# Fitting a minibinder to a phosphopantetheine binding protein

The binder covers a surface where isoleucine, valine and leucine side chains lie among acidic and polar groups, spanning helices and loops. This surface belongs to the phosphopantetheine binding protein of Anaerobacterium chartisolvens. Every structure and outcome here is a computed prediction, and none comes from an experiment.

Target sequence: MEIDYVRTVIKQLILKKAECPEFKDDIDLFSTGLNLNSIQYIELVVEIETKFGIKFDNKDLLIDAFNNVGELVRYVFSKVELKHKQE

Starting 68-residue minibinder: NSSFFDSVSPLQLSLFSISRTSGNGRDIIREIIRQFVDGPELVEKVLDRIMEYIPVMERELEKELAAQ

In silico complex, binder last:
Amino acid sequence: MEIDYVRTVIKQLILKKAECPEFKDDIDLFSTGLNLNSIQYIELVVEIETKFGIKFDNKDLLIDAFNNVGELVRYVFSKVELKHKQE
Amino acid sequence: NSSFFDSVSPLQLSLFSISRTSGNGRDIIREIIRQFVDGPELVEKVLDRIMEYIPVMERELEKELAAQ
Repeated sequence: MEIDYVRTVIKQLILKKAECPEFKDDIDLFSTGLNLNSIQYIELVVEIETKFGIKFDNKDLLIDAFNNVGELVRYVFSKVELKHKQE
Repeated sequence: NSSFFDSVSPLQLSLFSISRTSGNGRDIIREIIRQFVDGPELVEKVLDRIMEYIPVMERELEKELAAQ
């Protein structure tokens, strides 16, 4: 699975919430960027977990876990790679 | 002036407080989630994920208070 596919899926999930038609990977998830609140963030996490069959570590549900969308994408990709190796 | 309180949102703290102080905490939290999340299946998944996180948050709060 390619990281570009993971990025595309995550951006599609974000677009459903943020109503932002276009953004770069360096955008912040919260008030200085996409303006998600912490429940919407956990919703996004749950959707990612369901889509890719992975589970985030509990510490990464905090609002300061990822500085931007790009960091979130890389985190998800690393979890997906780990799961793929175990199959 | 706690570093932990810088890492959590006021909304997360409210959900924690509801969970500790109300016998109906899960139901109250579900209704709050429904204000932001569409679809009953997704609401329940988000609720379950938050309920799993609350004990972790409790442990971190206890550590912060003990260090003060």

Each variant adds mutations to the incumbent, the best binder so far, and is compared with it. Mutations carry forward only when the variant becomes the new incumbent.

## The central target helix and its flanks

Q: Binder Leu42, in helix 4, rests on target Glu43 and Glu47. Would you expect L42R to loosen the binder's hold?

A: No, the predicted hold is about the same. Arg42 only grazes the glutamates, so its charge apparently goes unused.

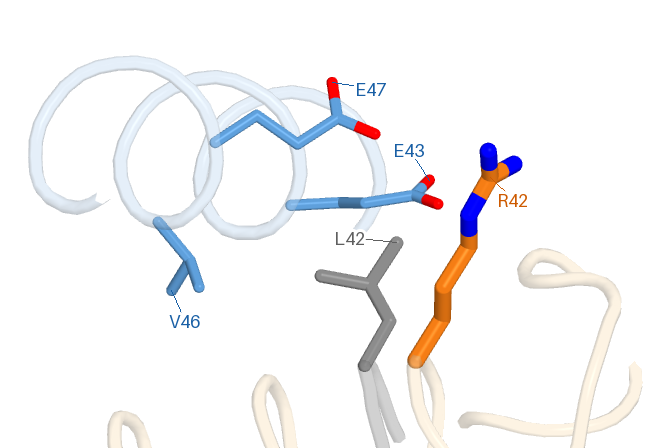
L42R beside target Glu43, Val46 and Glu47, with the old side chain gray, the new one orange and target residues blue. Each close-up shows one of several predicted models, with close polar atoms joined by dashes; the text counts only contacts that most of the models share.

Q: Binder Leu11 and Leu15, in helix 2, cover target Ile39. In helix 4, Lys45 touches target Val46, and Glu52 forms a salt bridge with target Lys55. If we make L11M/L15A/K45Q/E52H, do we lose affinity?

A: Yes, predicted affinity falls sharply, and no reliable pose emerges. Thinner packing and a lost charge pair are plausible causes, but cannot be separated.

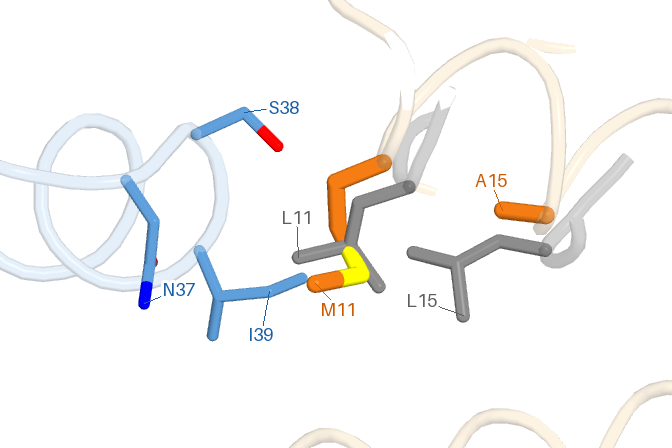
L11M/L15A near target Asn37, Ser38 and Ile39.

Q: Binder Ile33, in helix 3, just reaches target Ile39. Does I33L gain or lose affinity?

A: It loses predicted affinity. Leu33 settles against target Ile39, but binder Phe36 leaves target Asn37, and binder Arg49 leaves target Ile42. The altered branching may shift the fit elsewhere.

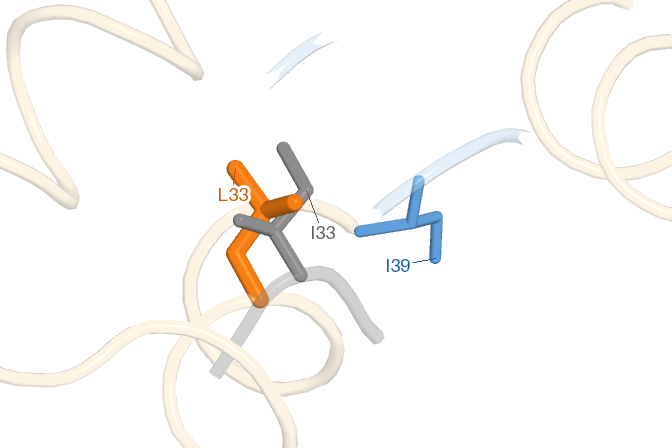
I33L beside target Ile39.

Q: In the binder's loops, Val8 brushes target Leu62 and Ile63, and Val37 meets target Glu43. Lys45 lies on target Val46. Arg49, also in helix 4, pairs with target Glu49, hydrogen-bonds to target Asn58 and the Phe56 backbone, and packs along target Ile42, Val46, Lys55 and Leu61. Is binding enhanced by V8A/V37S/K45W/R49Y?

A: No, predicted binding is greatly diminished, with no dependable pose. Tyrosine cannot reproduce arginine's polar network, though any of the mutations could contribute.

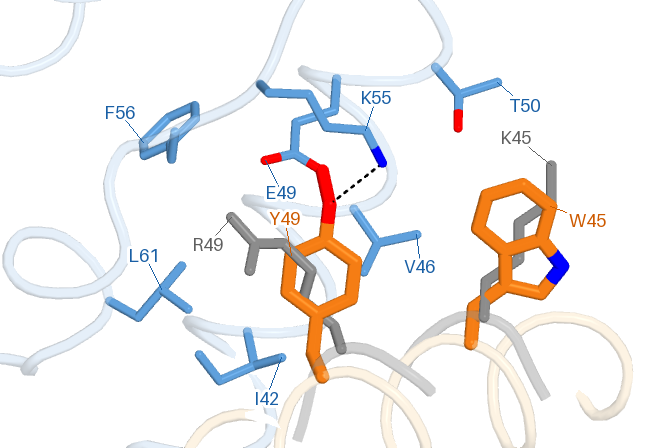
K45W/R49Y near target Ile42, Val46, Glu49, Lys55 and Phe56.

Q: Binder Gln12, in helix 2, touches target Ser38 and hydrogen-bonds to the target Leu61 backbone. Phe36, in helix 3, covers target Asn37 and Ile39. Leu42 and Arg49 sit as described. What does Q12E/F36L/L42M/R49V do to binding strength?

A: Predicted strength decreases. Glu12 bonds to target Ser38 instead, Leu36 keeps only target Ile39, and Met42 meets target Glu43 and Val46. Val49 retains only nonpolar packing, so lost polar links may explain the decline.

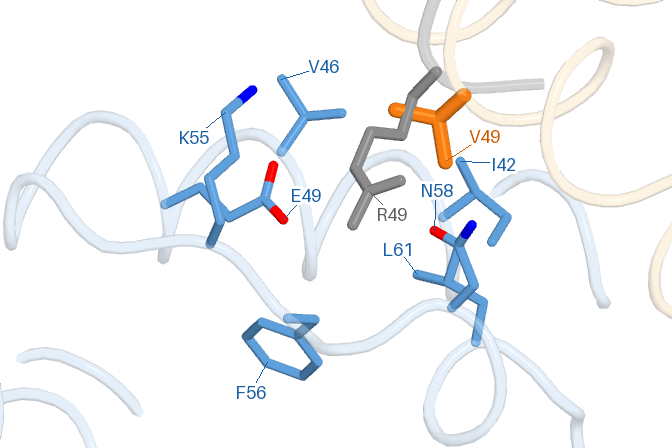
R49V among target Ile42, Val46, Glu49, Asn58 and Leu61.

Q: Binder Asp38 lies in a loop with no stable target contact. Would you expect D38H to loosen the hold?

A: No, the modelled hold is essentially unchanged. His38 merely skims target Glu43, probably too lightly to matter.

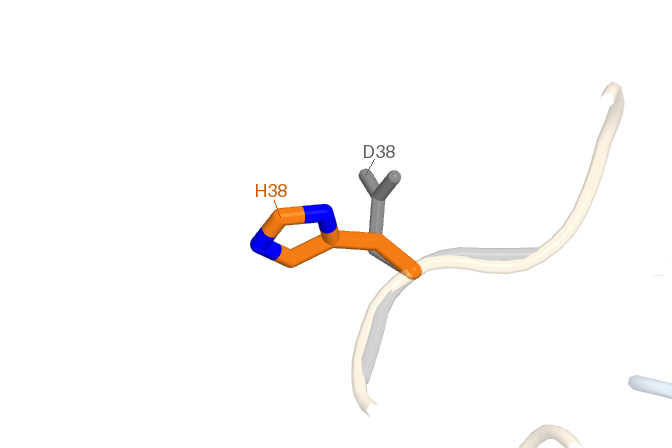
D38H, with no target residue near enough to draw.

Q: Binder Val46, in helix 4, sits against target Glu43. If we make V46H, do we lose affinity?

A: Yes, computed affinity drops steeply, and the binder cannot be placed with confidence. A larger, polar ring probably fits poorly between the helices.

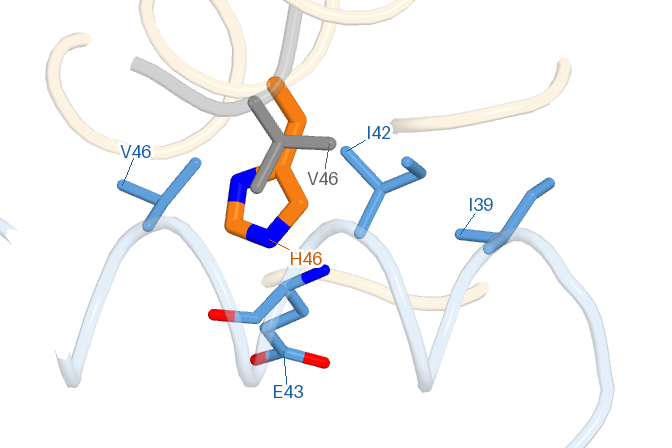
V46H near target Ile39, Ile42, Glu43 and Val46.

Q: Binder Ser9, in a loop, hydrogen-bonds to target Ser38 and touches target Ile63. Leu11 covers target Ile39, Leu42 meets target Glu43 and Glu47, and Val56, in helix 4, touches target Asn58. Does S9W/L11N/L42R/V56S gain or lose affinity?

A: It loses predicted affinity. Ser56 adds a hydrogen bond to target Asn58, but Trp9 finds no steady partner, and Asn11 and Arg42 make only glancing contact. L42R alone is neutral, which points toward the other mutations.

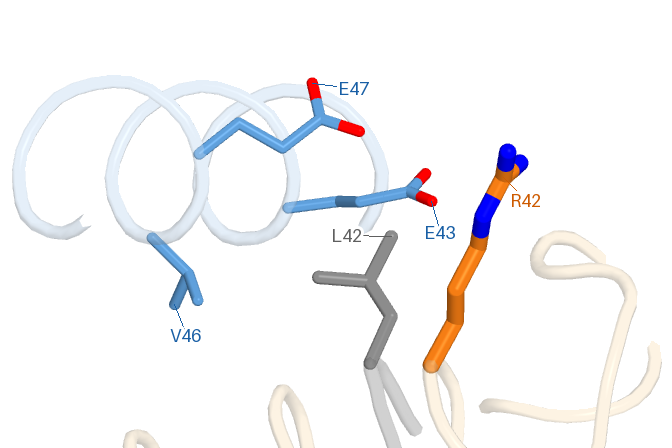
This variant's L42R near target Glu43, Val46 and Glu47.

Q: Binder Phe36 covers target Asn37 and Ile39. Is binding enhanced by F36L alone?

A: No, predicted binding is essentially unaltered. Leu36 gives up target Asn37 but keeps Ile39, suggesting that a smaller hydrophobe suffices. New contacts from binder Phe4 and Asp38 may also compensate.

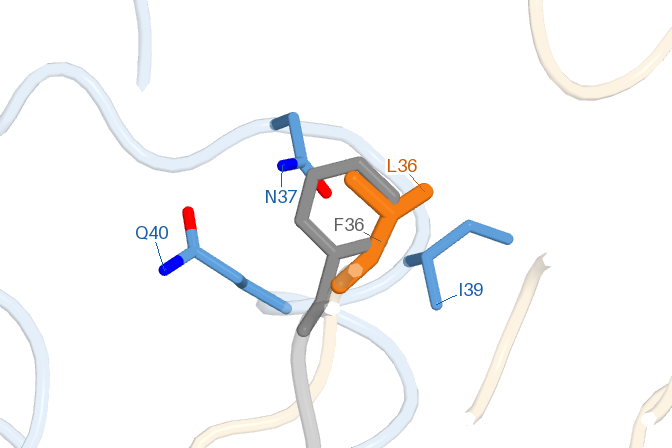
F36L beside target Asn37, Ile39 and Gln40.

Q: Binder Leu42 still rests on target Glu43 and Glu47. What is the impact of L42F on binding strength?

A: Predicted strength increases, and this variant becomes the incumbent. Phe42 lies on target Val46 and Glu47, and the binder Asp38 backbone bonds to target Glu43, although binder Arg49 and Tyr53 lose some packing. Nonpolar cover for target Val46 plausibly helps.

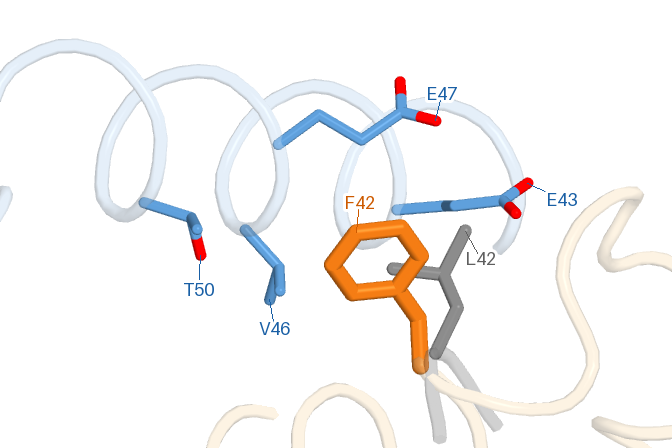
L42F near target Glu43, Val46, Glu47 and Thr50.

Q: Binder Ser9 bonds to target Ser38 and touches target Ile63. Would you expect S9Y to loosen the hold?

A: Yes, the predicted hold loosens greatly. Tyr9 still meets target Ile63 but loses the hydrogen bond, as Trp9 does. This site appears to suit a small polar side chain.

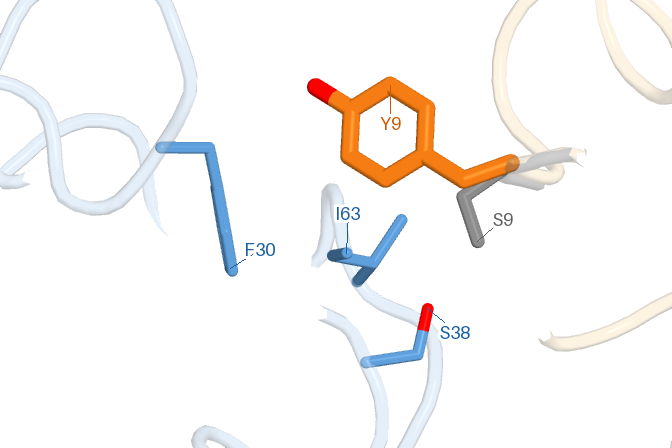
S9Y among target Phe30, Ser38 and Ile63.

Q: In the incumbent, binder Asp38 forms a salt bridge with target Lys17. Its backbone bonds to target Glu43, whose negative charge lies near its own. If we make D38E, do we lose affinity?

A: No, we gain predicted affinity, and D38E joins L42F in the incumbent. Glu38 keeps the backbone bond while shedding both the salt bridge and the close like charge. Relief of repulsion may explain the gain, since that crowding is absent from the starting design, where D38H is neutral.

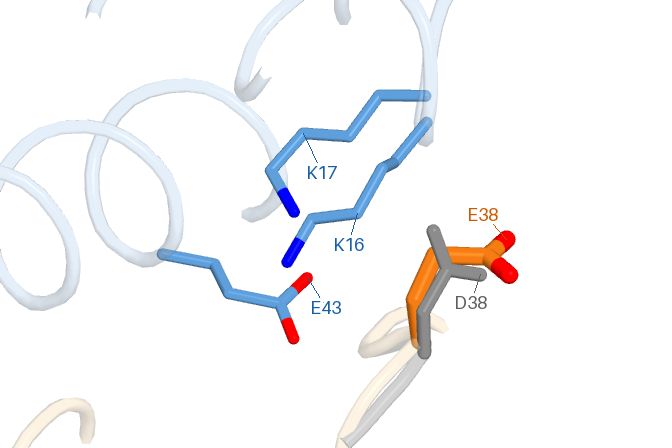
D38E near target Lys16, Lys17 and Glu43.

## The target's Leu61 to Asp64 stretch and neighboring contacts

Q: Binder Ser7, in helix 1, now shares a backbone hydrogen bond with target Ile63 and touches target Asp64. Loop residue Ser22 has no steady contact, Phe42 covers target Val46 and Glu47, and Tyr53, in helix 4, meets target Ile42, Leu61 and Leu62. Does S7R/S22N/F42I/Y53L gain or lose affinity?

A: It gains predicted affinity, and all four mutations enter the incumbent. Arg7 keeps the backbone bond and adds a salt bridge to target Asp64. Binder Ile42 packs against target Glu43 and Val46, Leu53 retains target Leu61 and Leu62, and Asn22 stays unengaged. Backbone bonds to target Glu43 disappear. The new charge pair may help, but this variant isolates no single mutation.

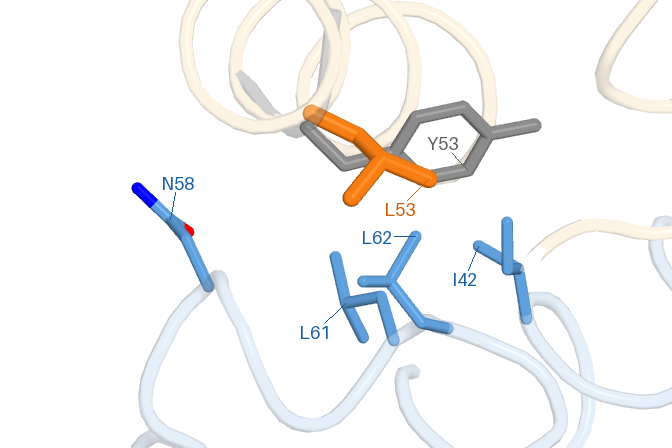
Y53L among target Ile42, Asn58, Leu61 and Leu62.

Q: Binder Asp6, in helix 1, grazes target Ile63, and Arg7 pairs with target Asp64. Leu11 covers target Asn37 and Ile39, while Ile50, in helix 4, meets target Ile42. Is binding enhanced by D6N/R7L/L11A/I50V?

A: No, predicted binding is far weaker. Asn6 and Val50 keep their predecessors' contacts. Leu7 reaches target Leu62 but loses the salt bridge, and Ala11 no longer covers target Ile39. Both losses probably contribute.

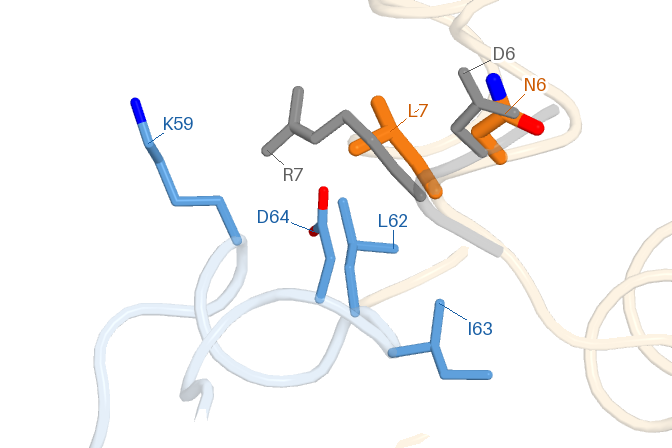
D6N/R7L near target Lys59, Leu62, Ile63 and Asp64.

Q: Binder Phe36 lies over target Asn37 and Ile39. How does F36Y affect binding strength?

A: Computed strength is about the same. Tyr36 keeps both contacts, and its hydroxyl seems to add little.

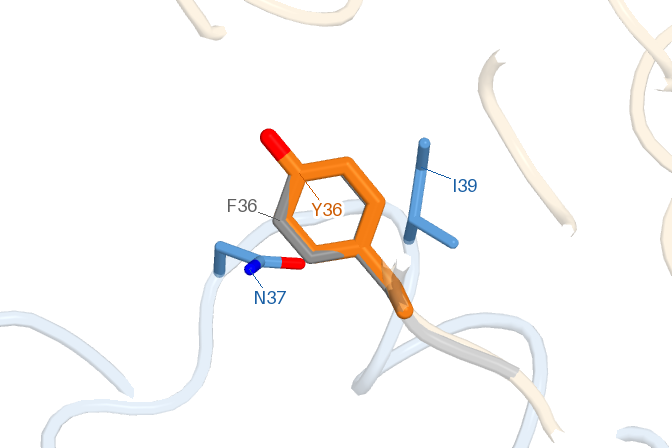
F36Y beside target Asn37 and Ile39.

Q: Binder Leu53 nestles against target Leu61 and Leu62. Would you expect L53N to loosen the hold?

A: Yes, the modelled hold loosens. Asn53 keeps only target Leu61, and binder Arg7 loses its salt bridge. A polar amide is probably a poor match for this nonpolar patch.

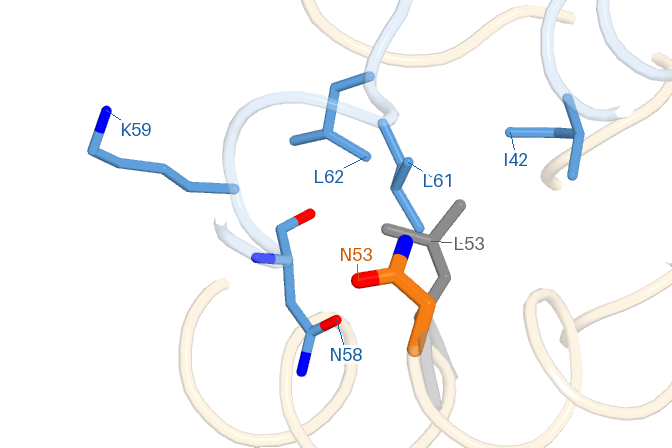
L53N near target Ile42, Asn58, Lys59, Leu61 and Leu62.

Q: Binder Arg7 holds target Ile63 through its backbone and target Asp64 through its side chain. If we make R7N, do we lose affinity?

A: Yes, predicted affinity falls sharply. Asn7 preserves the backbone bond but loses target Asp64, suggesting that arginine's reach and charge matter in this incumbent.

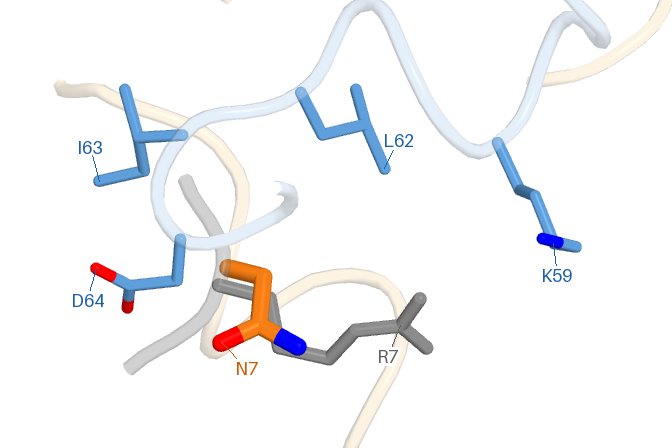
R7N near target Lys59, Leu62, Ile63 and Asp64.

## The whole interface

The best design carries S7R/S22N/D38E/L42I/Y53L. It is predicted to bind far better than the start, with a confidently modelled interface.

Final sequence: NSSFFDRVSPLQLSLFSISRTNGNGRDIIREIIRQFVEGPEIVEKVLDRIMELIPVMERELEKELAAQ

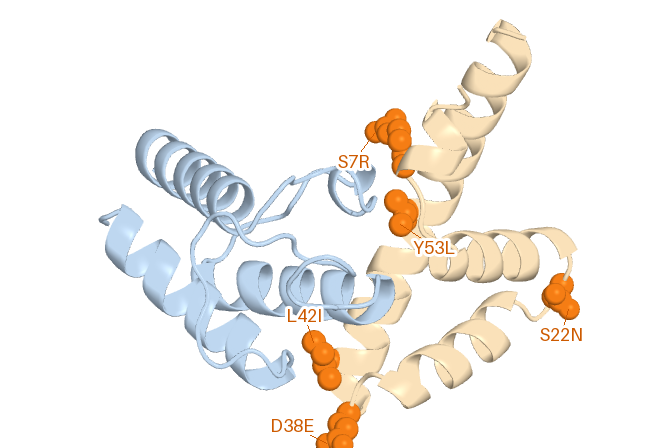
The final complex, with the target pale blue, the binder pale orange and side chains that differ from the start as orange spheres.

The predictions favor nonpolar cover for the target's hydrophobic side chains. Binder Leu11, Leu15, Ile33 and Phe36 surround target Ile39, with leucine or tyrosine tolerated at position 36. Binder Val46 and Ile50 meet target Ile42, phenylalanine or isoleucine at binder position 42 covers target Val46, and Leu53 suits target Leu61 and Leu62.

Around this core, they favor well-placed polar partners: binder Arg7 for target Asp64, a small Ser9 for target Ser38, and glutamate over aspartate at binder position 38. The polar links of binder Gln12, Arg49 and Glu52 look worth keeping, although these positions change only alongside others.

The predictions argue against bulky rings at binder position 9, histidine at 46, leucine at 33, and asparagine at 7 or 53.